Substitutions in a nanobody against a glucose-subfamily PTS IIA component

The target is the PTS system, glucose subfamily, IIA component from Thomasclavelia ramosa.

Target sequence: MLNLFKKKSKSVEVLAPLTGTTLSIEEVPDPVFSEKMMGEGIAIKPTTDTVVAPFKGTVKMLMPNSGHAVGLLSEDGLEILIHVGMDTVSLEGEGFEVLTEVEAKVESGDPLIKFDEAFLKSKEMDTLTMVVVTNPGDFQPEQFLTNKEVKAANDPIMVYKK

Starting nanobody, numbered sequentially along the chain: QVQLVESGGGLVQAGASLRLSCAASGSIFDLPFVFMGWYRQAPGKQRELVAAINTDSGNTNYADSVKGRFTISRDRAKNMVYLQMNSLKPEDTAVYYCNFVGPGRRSAYQSWGQGTQVTVSS

The predicted pose of the binder on its target:
Amino acid sequence: MLNLFKKKSKSVEVLAPLTGTTLSIEEVPDPVFSEKMMGEGIAIKPTTDTVVAPFKGTVKMLMPNSGHAVGLLSEDGLEILIHVGMDTVSLEGEGFEVLTEVEAKVESGDPLIKFDEAFLKSKEMDTLTMVVVTNPGDFQPEQFLTNKEVKAANDPIMVYKK
Amino acid sequence: QVQLVESGGGLVQAGASLRLSCAASGSIFDLPFVFMGWYRQAPGKQRELVAAINTDSGNTNYADSVKGRFTISRDRAKNMVYLQMNSLKPEDTAVYYCNFVGPGRRSAYQSWGQGTQVTVSS
Repeated sequence: MLNLFKKKSKSVEVLAPLTGTTLSIEEVPDPVFSEKMMGEGIAIKPTTDTVVAPFKGTVKMLMPNSGHAVGLLSEDGLEILIHVGMDTVSLEGEGFEVLTEVEAKVESGDPLIKFDEAFLKSKEMDTLTMVVVTNPGDFQPEQFLTNKEVKAANDPIMVYKK
Repeated sequence: QVQLVESGGGLVQAGASLRLSCAASGSIFDLPFVFMGWYRQAPGKQRELVAAINTDSGNTNYADSVKGRFTISRDRAKNMVYLQMNSLKPEDTAVYYCNFVGPGRRSAYQSWGQGTQVTVSS
């Protein structure tokens, strides 16, 4: 017997990891992001300085010497990369404080990376932050909430469904 | 820093096939969040994405202009990425660059190869 009435569409929200203004990933002046080599995504012009977990999940990757990026796996199987700035790896960790560790379990809103906006500005580094779905698993993109004011851990920036 | 070496380019007639190879240094395929792919740049044009692969999951991404004709694949054991290019057209003429994106210990987030020329004559 086929049990169709128990099959549900499943939806996963990616919340804003920073408070700020969203914009299309295609507007990022780096073709690795703008041409979606790593997948679909969104960028945020932040007004806060602490990257937080956008969902319940696990930290899967940190940059050990630079601290400018974090990879996460959601409880539902979405894999995302959050990348602060462009060329910020060259700072070798200066201006970044890593607040978590690889394999840490996180809840939405848990702090991951803090950055020093004044220091980055003094080095002429952009704080534009890219949020990329690097492996959507079985989910498909439903919505990208670009050109919106968003609050960290409160407002969605992307919705995936399957 | 990951070093990338492309090979397999050349001059072919329209309708022919070529297979490009990209060898990557180090044990990069053991790491999560690693992507490899191919970009191309024709004379007077901007560099554009052709195909990419998540080296862990095997998920692929293609430019619309090559879908159905080009196939990206990887060999995790050999740290190799391949681009099988079928039904080649003159507009596929470009320098093809292998690209790596992922975590580096001391390097930039991404690395590029030196490029290999593909020329498709009509």

Every structure and binding outcome here comes from computation, and nothing has been measured.

The first mutant carries N54Q in CDR2 of the nanobody, and predicted affinity increases over the starting design. N54 hydrogen bonds to the backbone of target T134, whereas Q54 bonds to target E79, on a strand. Glutamine keeps the amide but adds a methylene, and the longer reach may allow a more favorable pairing with the acidic residue. Elsewhere, binder P103 loses contact with target M61. This mutant becomes the best design so far.

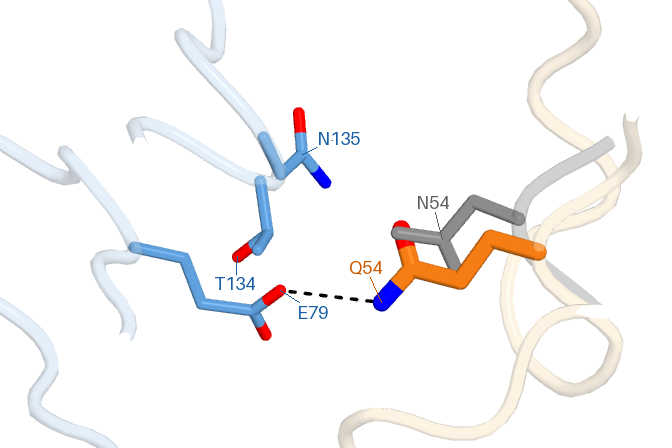
N54Q beside target E79, T134 and N135, with the old side chain in gray, the new one in orange and target residues in blue. In every panel, a dashed line is a polar contact in that particular model; some don't hold up in repeat predictions, and the text doesn't count them.

P103M, in CDR3, is predicted to be neutral relative to the best design so far. The proline rests against target M63, while the longer, flexible methionine also reaches target M38, M61, L81 and H83. This largely hydrophobic patch seems a good match for methionine, but the wider contact brings no benefit, perhaps because the loop gives up the rigidity of proline. P103 stays.

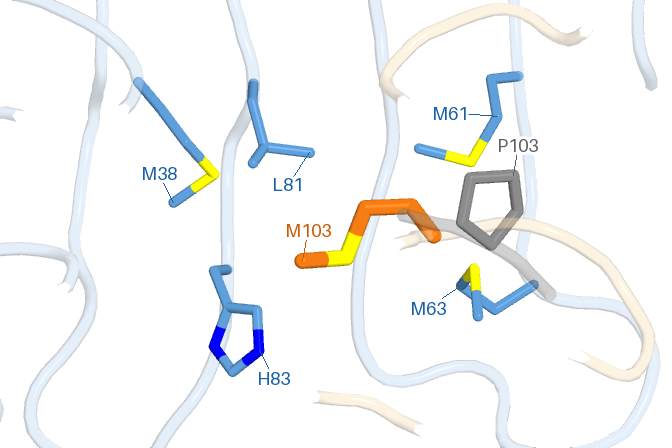
P103M with target M38, M61, M63, H83 and L81.

With N59V in CDR2, predicted affinity increases. N59 only grazes target N135 in the best design so far, and V59 packs against it. A compact, branched side chain may fit here better than an amide with little to bond to. Nearby, binder N61 moves its hydrogen bond from the backbone of target K36 to that of M37. N59V is carried forward with N54Q.

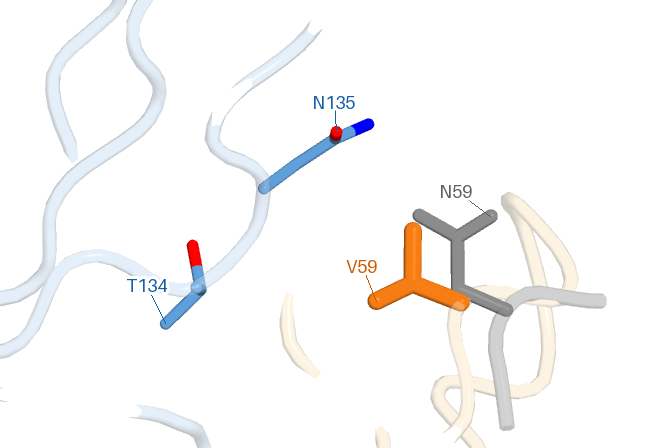
N59V next to target T134 and N135.

The CDR1 substitution F35Y is predicted to be strongly deleterious. Both rings lie against target M38 and T134, and the only contact lost is a hydrogen bond from binder Y39 to the backbone of target P31. These contacts do not readily account for so large a drop. One possibility is that the added hydroxyl enters a sheltered spot where it sheds water without finding a partner. F35 is retained.

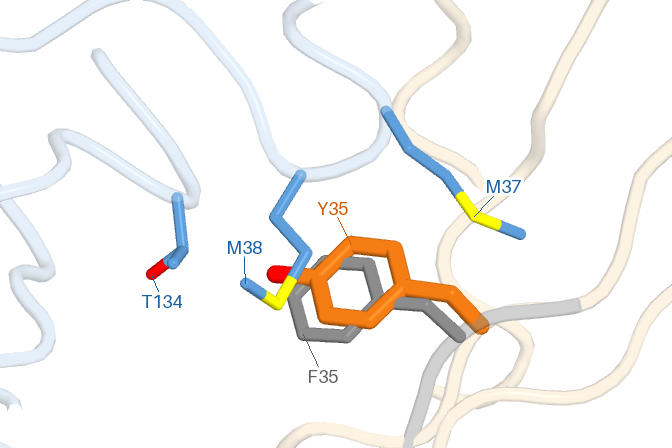
F35Y with target M37, M38 and T134.

A108G in CDR3 leaves predicted affinity about the same. The alanine makes only glancing contact with target V89, and the glycine has no consistent contact with the target. Binder P103 also comes away from target M63. The methyl group at 108 appears to contribute little, and the mutant is set aside.

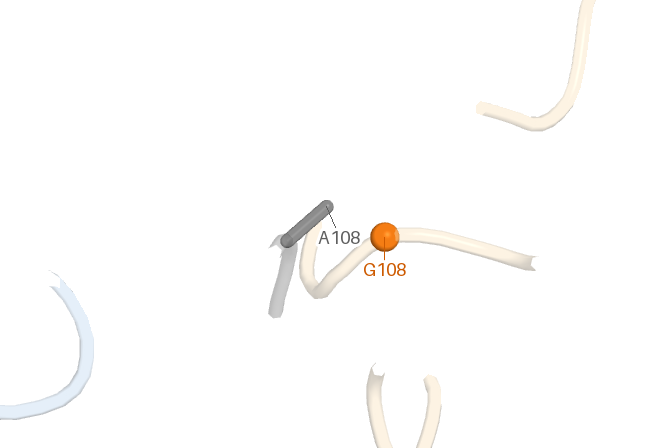
A108G, with no target residue near enough to be drawn.

The next mutant combines G102D and G104F in CDR3, and the pair is predicted to be beneficial. Neither glycine has a lasting contact with the target, and D102 has none either. F104, however, lies against target M61, M63, A69, V70 and L81, and forms a backbone hydrogen bond with target S66. Neighboring binder P103 gains packing against target M38 and L81 and a backbone hydrogen bond with H68. In exchange, binder Y39 and N61 lose their hydrogen bonds to the backbone of target P31 and M37, and binder N99 leaves M37.

Covering a hydrophobic patch with an aromatic ring is a plausible source of the gain. Replacing the glycines also restricts the loop, though, and D102 could help shape it without touching the target, so neither substitution can be credited alone. Both join N54Q and N59V in the best design so far.

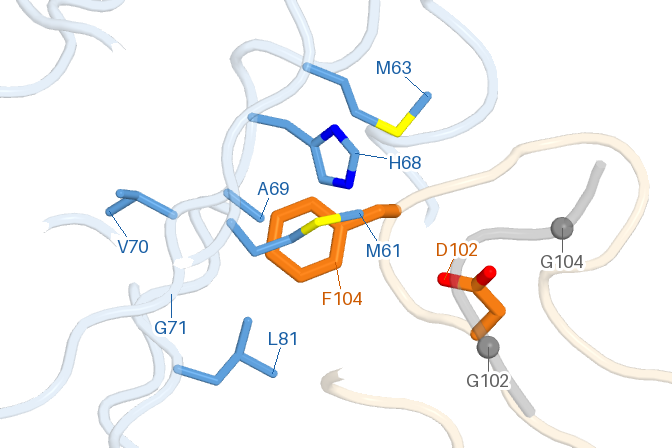
G104F and G102D, with the old binder overlaid on the new pose, near target M61, M63, H68, A69, V70, G71 and L81.

Together, V59Y in CDR2 and V101T in CDR3 are predicted to be neutral. Y59 keeps the valine's contact with target N135 and extends to P136. V101 packs against target V32 and M37, whereas the similarly shaped but more polar T101 only brushes V32, M37 and M38. Binder Q110 gains contact with target V32. A gain at one position could be offsetting a loss at the other, or both could matter little. Neither substitution is kept.

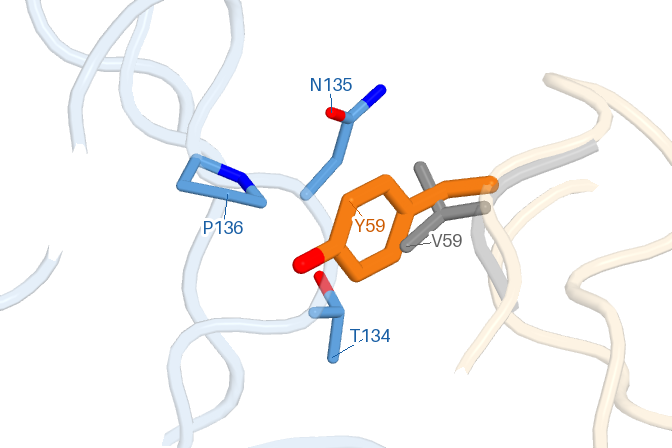
V59Y beside target T134, N135 and P136.

When N61A in CDR2 is paired with F104H in CDR3, predicted affinity decreases sharply. Binder N61 is only in light contact with target K36 and M37, and A61 still grazes K36. The change at 104 is larger: of the phenylalanine's contacts, histidine keeps only target M61. Binder P103 also loses its backbone hydrogen bond with target H68, and binder R106 no longer packs against target S90 and E92. A polar imidazole probably suits the hydrophobic patch poorly and may unsettle the surrounding loop, although this mutant does not separate the two substitutions. Both are dropped.

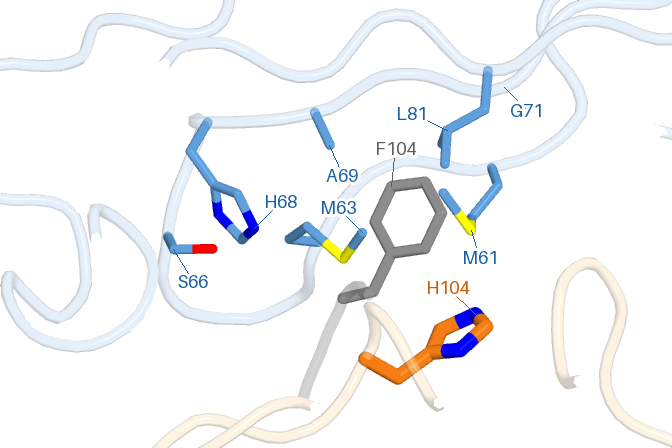
F104H with target M61, M63, S66, H68, A69, G71 and L81.

R106N in CDR3 produces no appreciable change in predicted affinity. The arginine lies along target V89, S90 and E92 and forms a salt bridge with E92. Asparagine stays against V89 and S90 and makes a hydrogen bond to E92. The charge therefore seems dispensable, as it often is where a salt bridge must compete with water. R106 remains.

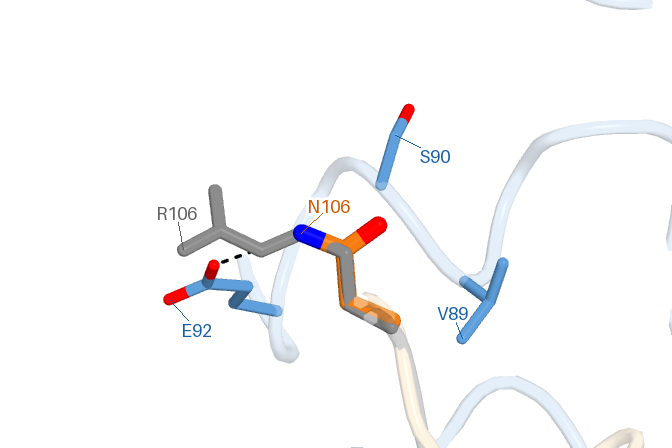
R106N near target V89, S90 and E92.

A52L in CDR2 is predicted to be deleterious. The alanine sits against target M37, and leucine touches both M37 and M38. Binder V101 also gains contact with target M38, and binder Y109 and Q110 with target V32. However, framework residue L49 of the binder loses its backbone hydrogen bond with target E35 and its packing against E35 and M37. The larger side chain probably crowds the methionine loop and pushes the framework away, at a cost the new contacts do not repay. A52 is retained.

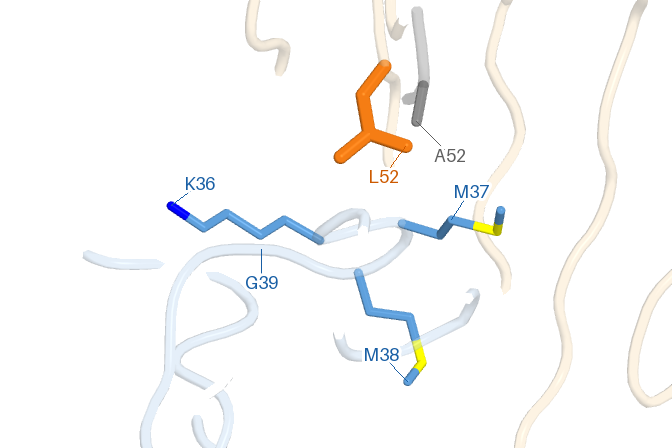
A52L against target K36, M37, M38 and G39.

Predicted affinity holds steady with M36F in CDR1. Methionine and phenylalanine alike make only marginal contact with target M37, and no other contacts change. This binder side chain probably points mainly into the nanobody itself, where exchanging hydrophobic groups offers little to the target. The substitution is not kept.

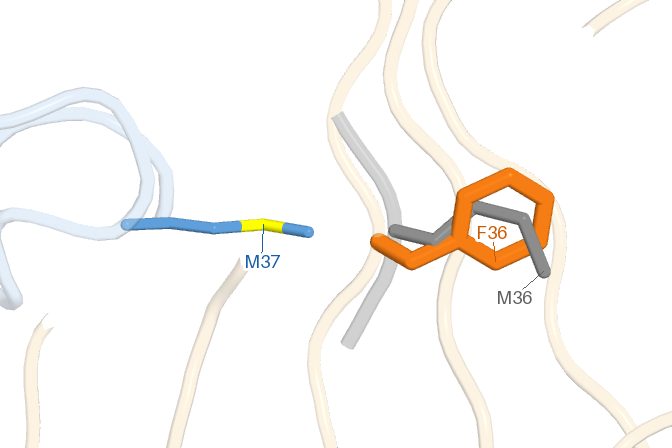
M36F near target M37.

F104I in CDR3 is predicted to be neutral. Isoleucine keeps target M61 and L81 but gives up M63, A69, V70 and the backbone hydrogen bond with S66. Binder R106 loses its packing against target S90 and its salt bridge with E92. Meanwhile, binder F33 gains contact with target K60, and binder N61 regains its bond to the backbone of target M37. An aromatic ring is apparently not required at 104. Set beside the histidine mutant, this suggests that a nonpolar side chain reaching M61 and L81 matters more than the breadth of its contact. F104 stays.

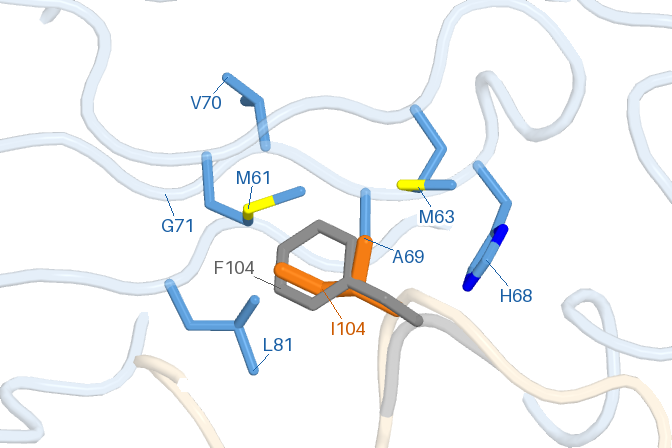
F104I with target M61, M63, H68, A69, V70, G71 and L81.

With R106Y in CDR3, predicted affinity is essentially unchanged. Tyrosine covers target V89, S90 and E92 as the arginine does, but cannot form the salt bridge. As with asparagine, an uncharged side chain seems to serve equally well against this short helix and the loop that follows it. The best design so far keeps R106.

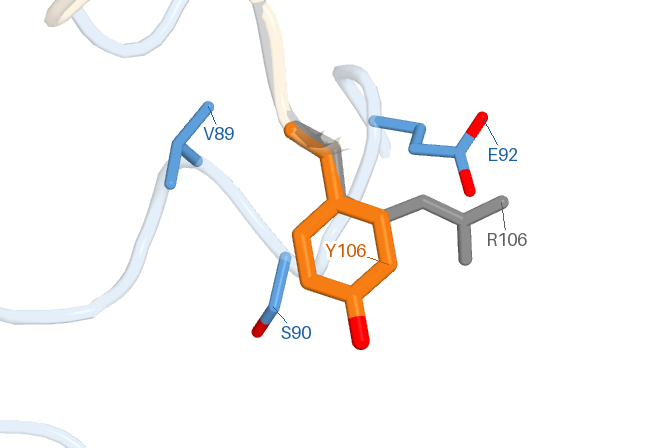
R106Y alongside target V89, S90 and E92.

The CDR2 substitution V59T is also predicted to be neutral. Valine packs against target N135, and threonine hydrogen bonds to it. The two have nearly the same shape, and the new bond may just pay for removing water from the hydroxyl. Since threonine matches valine, the earlier gain over asparagine may reflect fit against N135 more than hydrophobicity. V59 is retained.

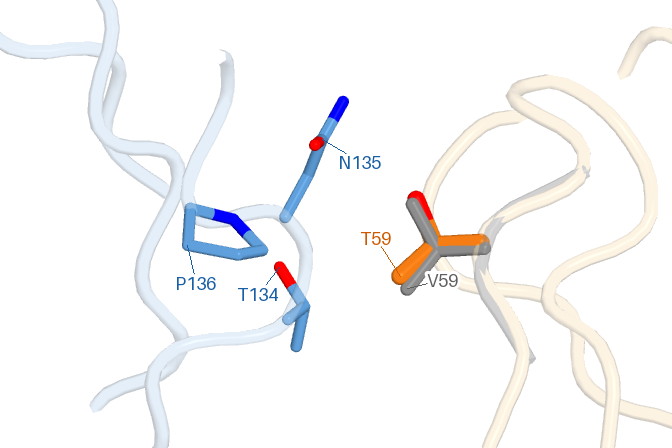
V59T beside target T134, N135 and P136.

N61S in CDR2 makes no clear difference to predicted affinity. The asparagine skims target K36 and M37, and the serine has no persistent contact. Binder N99 gains packing against target M37, while binder L49 loses its backbone hydrogen bond with target E35. Tolerance of a small residue at binder position 61 points to F104H as the likelier cause of the earlier sharp drop, although serine is not an exact stand-in for alanine. N61S is not carried forward.

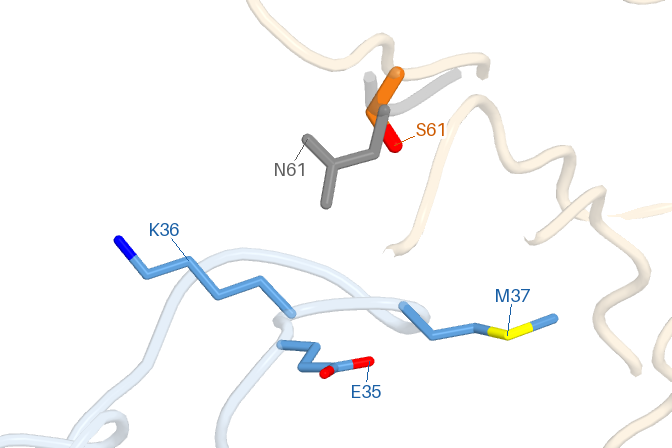
N61S near target E35, K36 and M37.

A mutant with F33W in CDR1 and Y109Q in CDR3 is predicted to be neutral. Tryptophan lies against the same target residues as phenylalanine: M61, G71, E79, I80, L81 and T134. This strand surface seems to have room for the larger ring, though the ring reaches nothing new. Q109 gives up the tyrosine's contact with target V89. Opposing effects could be hidden within the pair, and neither substitution is adopted.

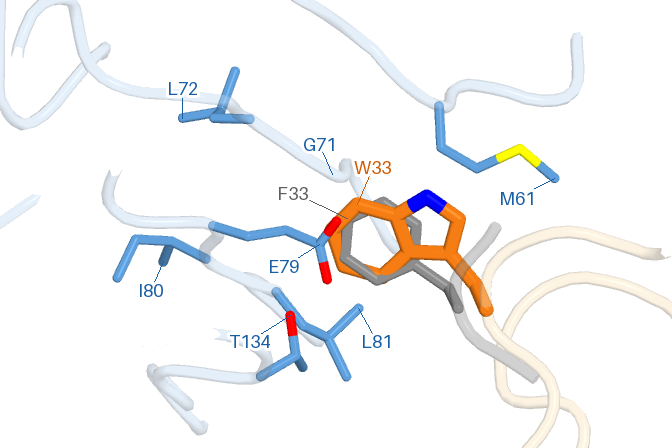
F33W with target M61, G71, L72, E79, I80, L81 and T134.

Combining F35W in CDR1 with R106W in CDR3 leaves predicted affinity level with the best design so far. W35 keeps the phenylalanine's contacts with target M38 and T134. W106 only brushes target V89, losing S90 and E92 along with the salt bridge. Binder N61 gains a hydrogen bond to the backbone of target M37, and binder F33 loses contact with target I80. Since tryptophan is tolerated at 35, at least in this pair, bulk alone is unlikely to explain the F35Y result, and the position of the tyrosine hydroxyl remains the more plausible cause. Neither substitution is kept.

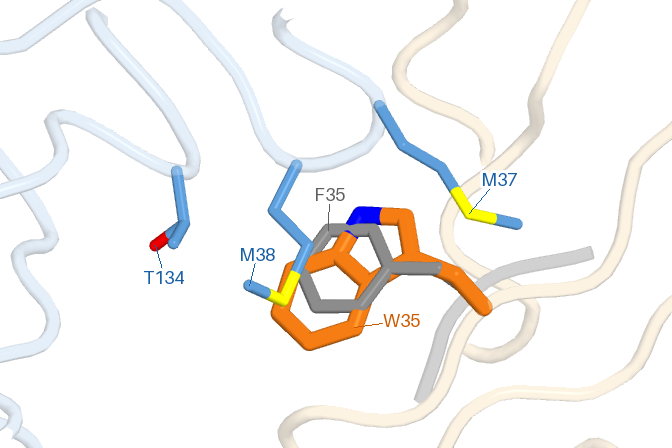
F35W with target M37, M38 and T134.

The best design overall carries N54Q, N59V, G102D and G104F. Its predicted affinity is much higher than that of the starting nanobody, and its interface is modelled with confidence.

Final sequence: QVQLVESGGGLVQAGASLRLSCAASGSIFDLPFVFMGWYRQAPGKQRELVAAIQTDSGVTNYADSVKGRFTISRDRAKNMVYLQMNSLKPEDTAVYYCNFVDPFRRSAYQSWGQGTQVTVSS

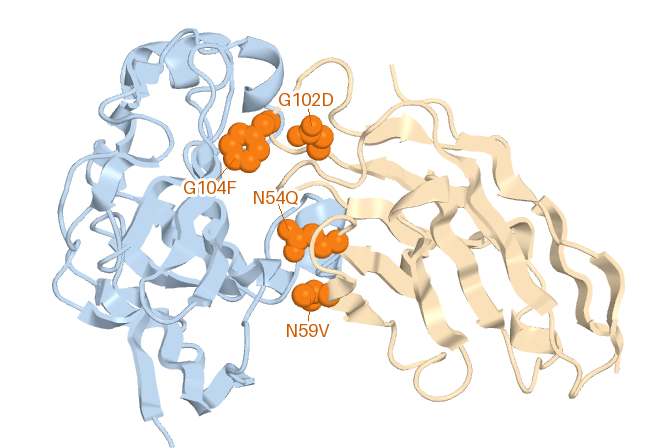
The whole final complex, with the target in pale blue, the binder in pale orange and side chains that differ from the start as orange spheres.

Against this target, the predictions favor nonpolar coverage of the strand surface around target M61 and L81 and of the loop bearing M37 and M38. Binder F33, P103 and F104 cover the strands. Position 104 does equally well with phenylalanine or isoleucine, while position 33 accepts tryptophan in a paired mutant. Around the methionine loop, the predictions favor an aromatic ring without a hydroxyl at binder position 35 and a small residue at 52, which leaves binder L49 against target E35 and M37. Binder Y39 and V101 complete the packing around M37.

Toward the edges, the predictions favor glutamine at binder position 54 to reach target E79, and valine or threonine at 59 against target N135. Binder position 106 does not need a positive charge, and the substitutions tried at 36 and 108 make little difference. The choices to avoid are tyrosine at 35, leucine at 52 and probably histidine at 104. Added contact alone, as with methionine at 103, is not enough to raise predicted affinity.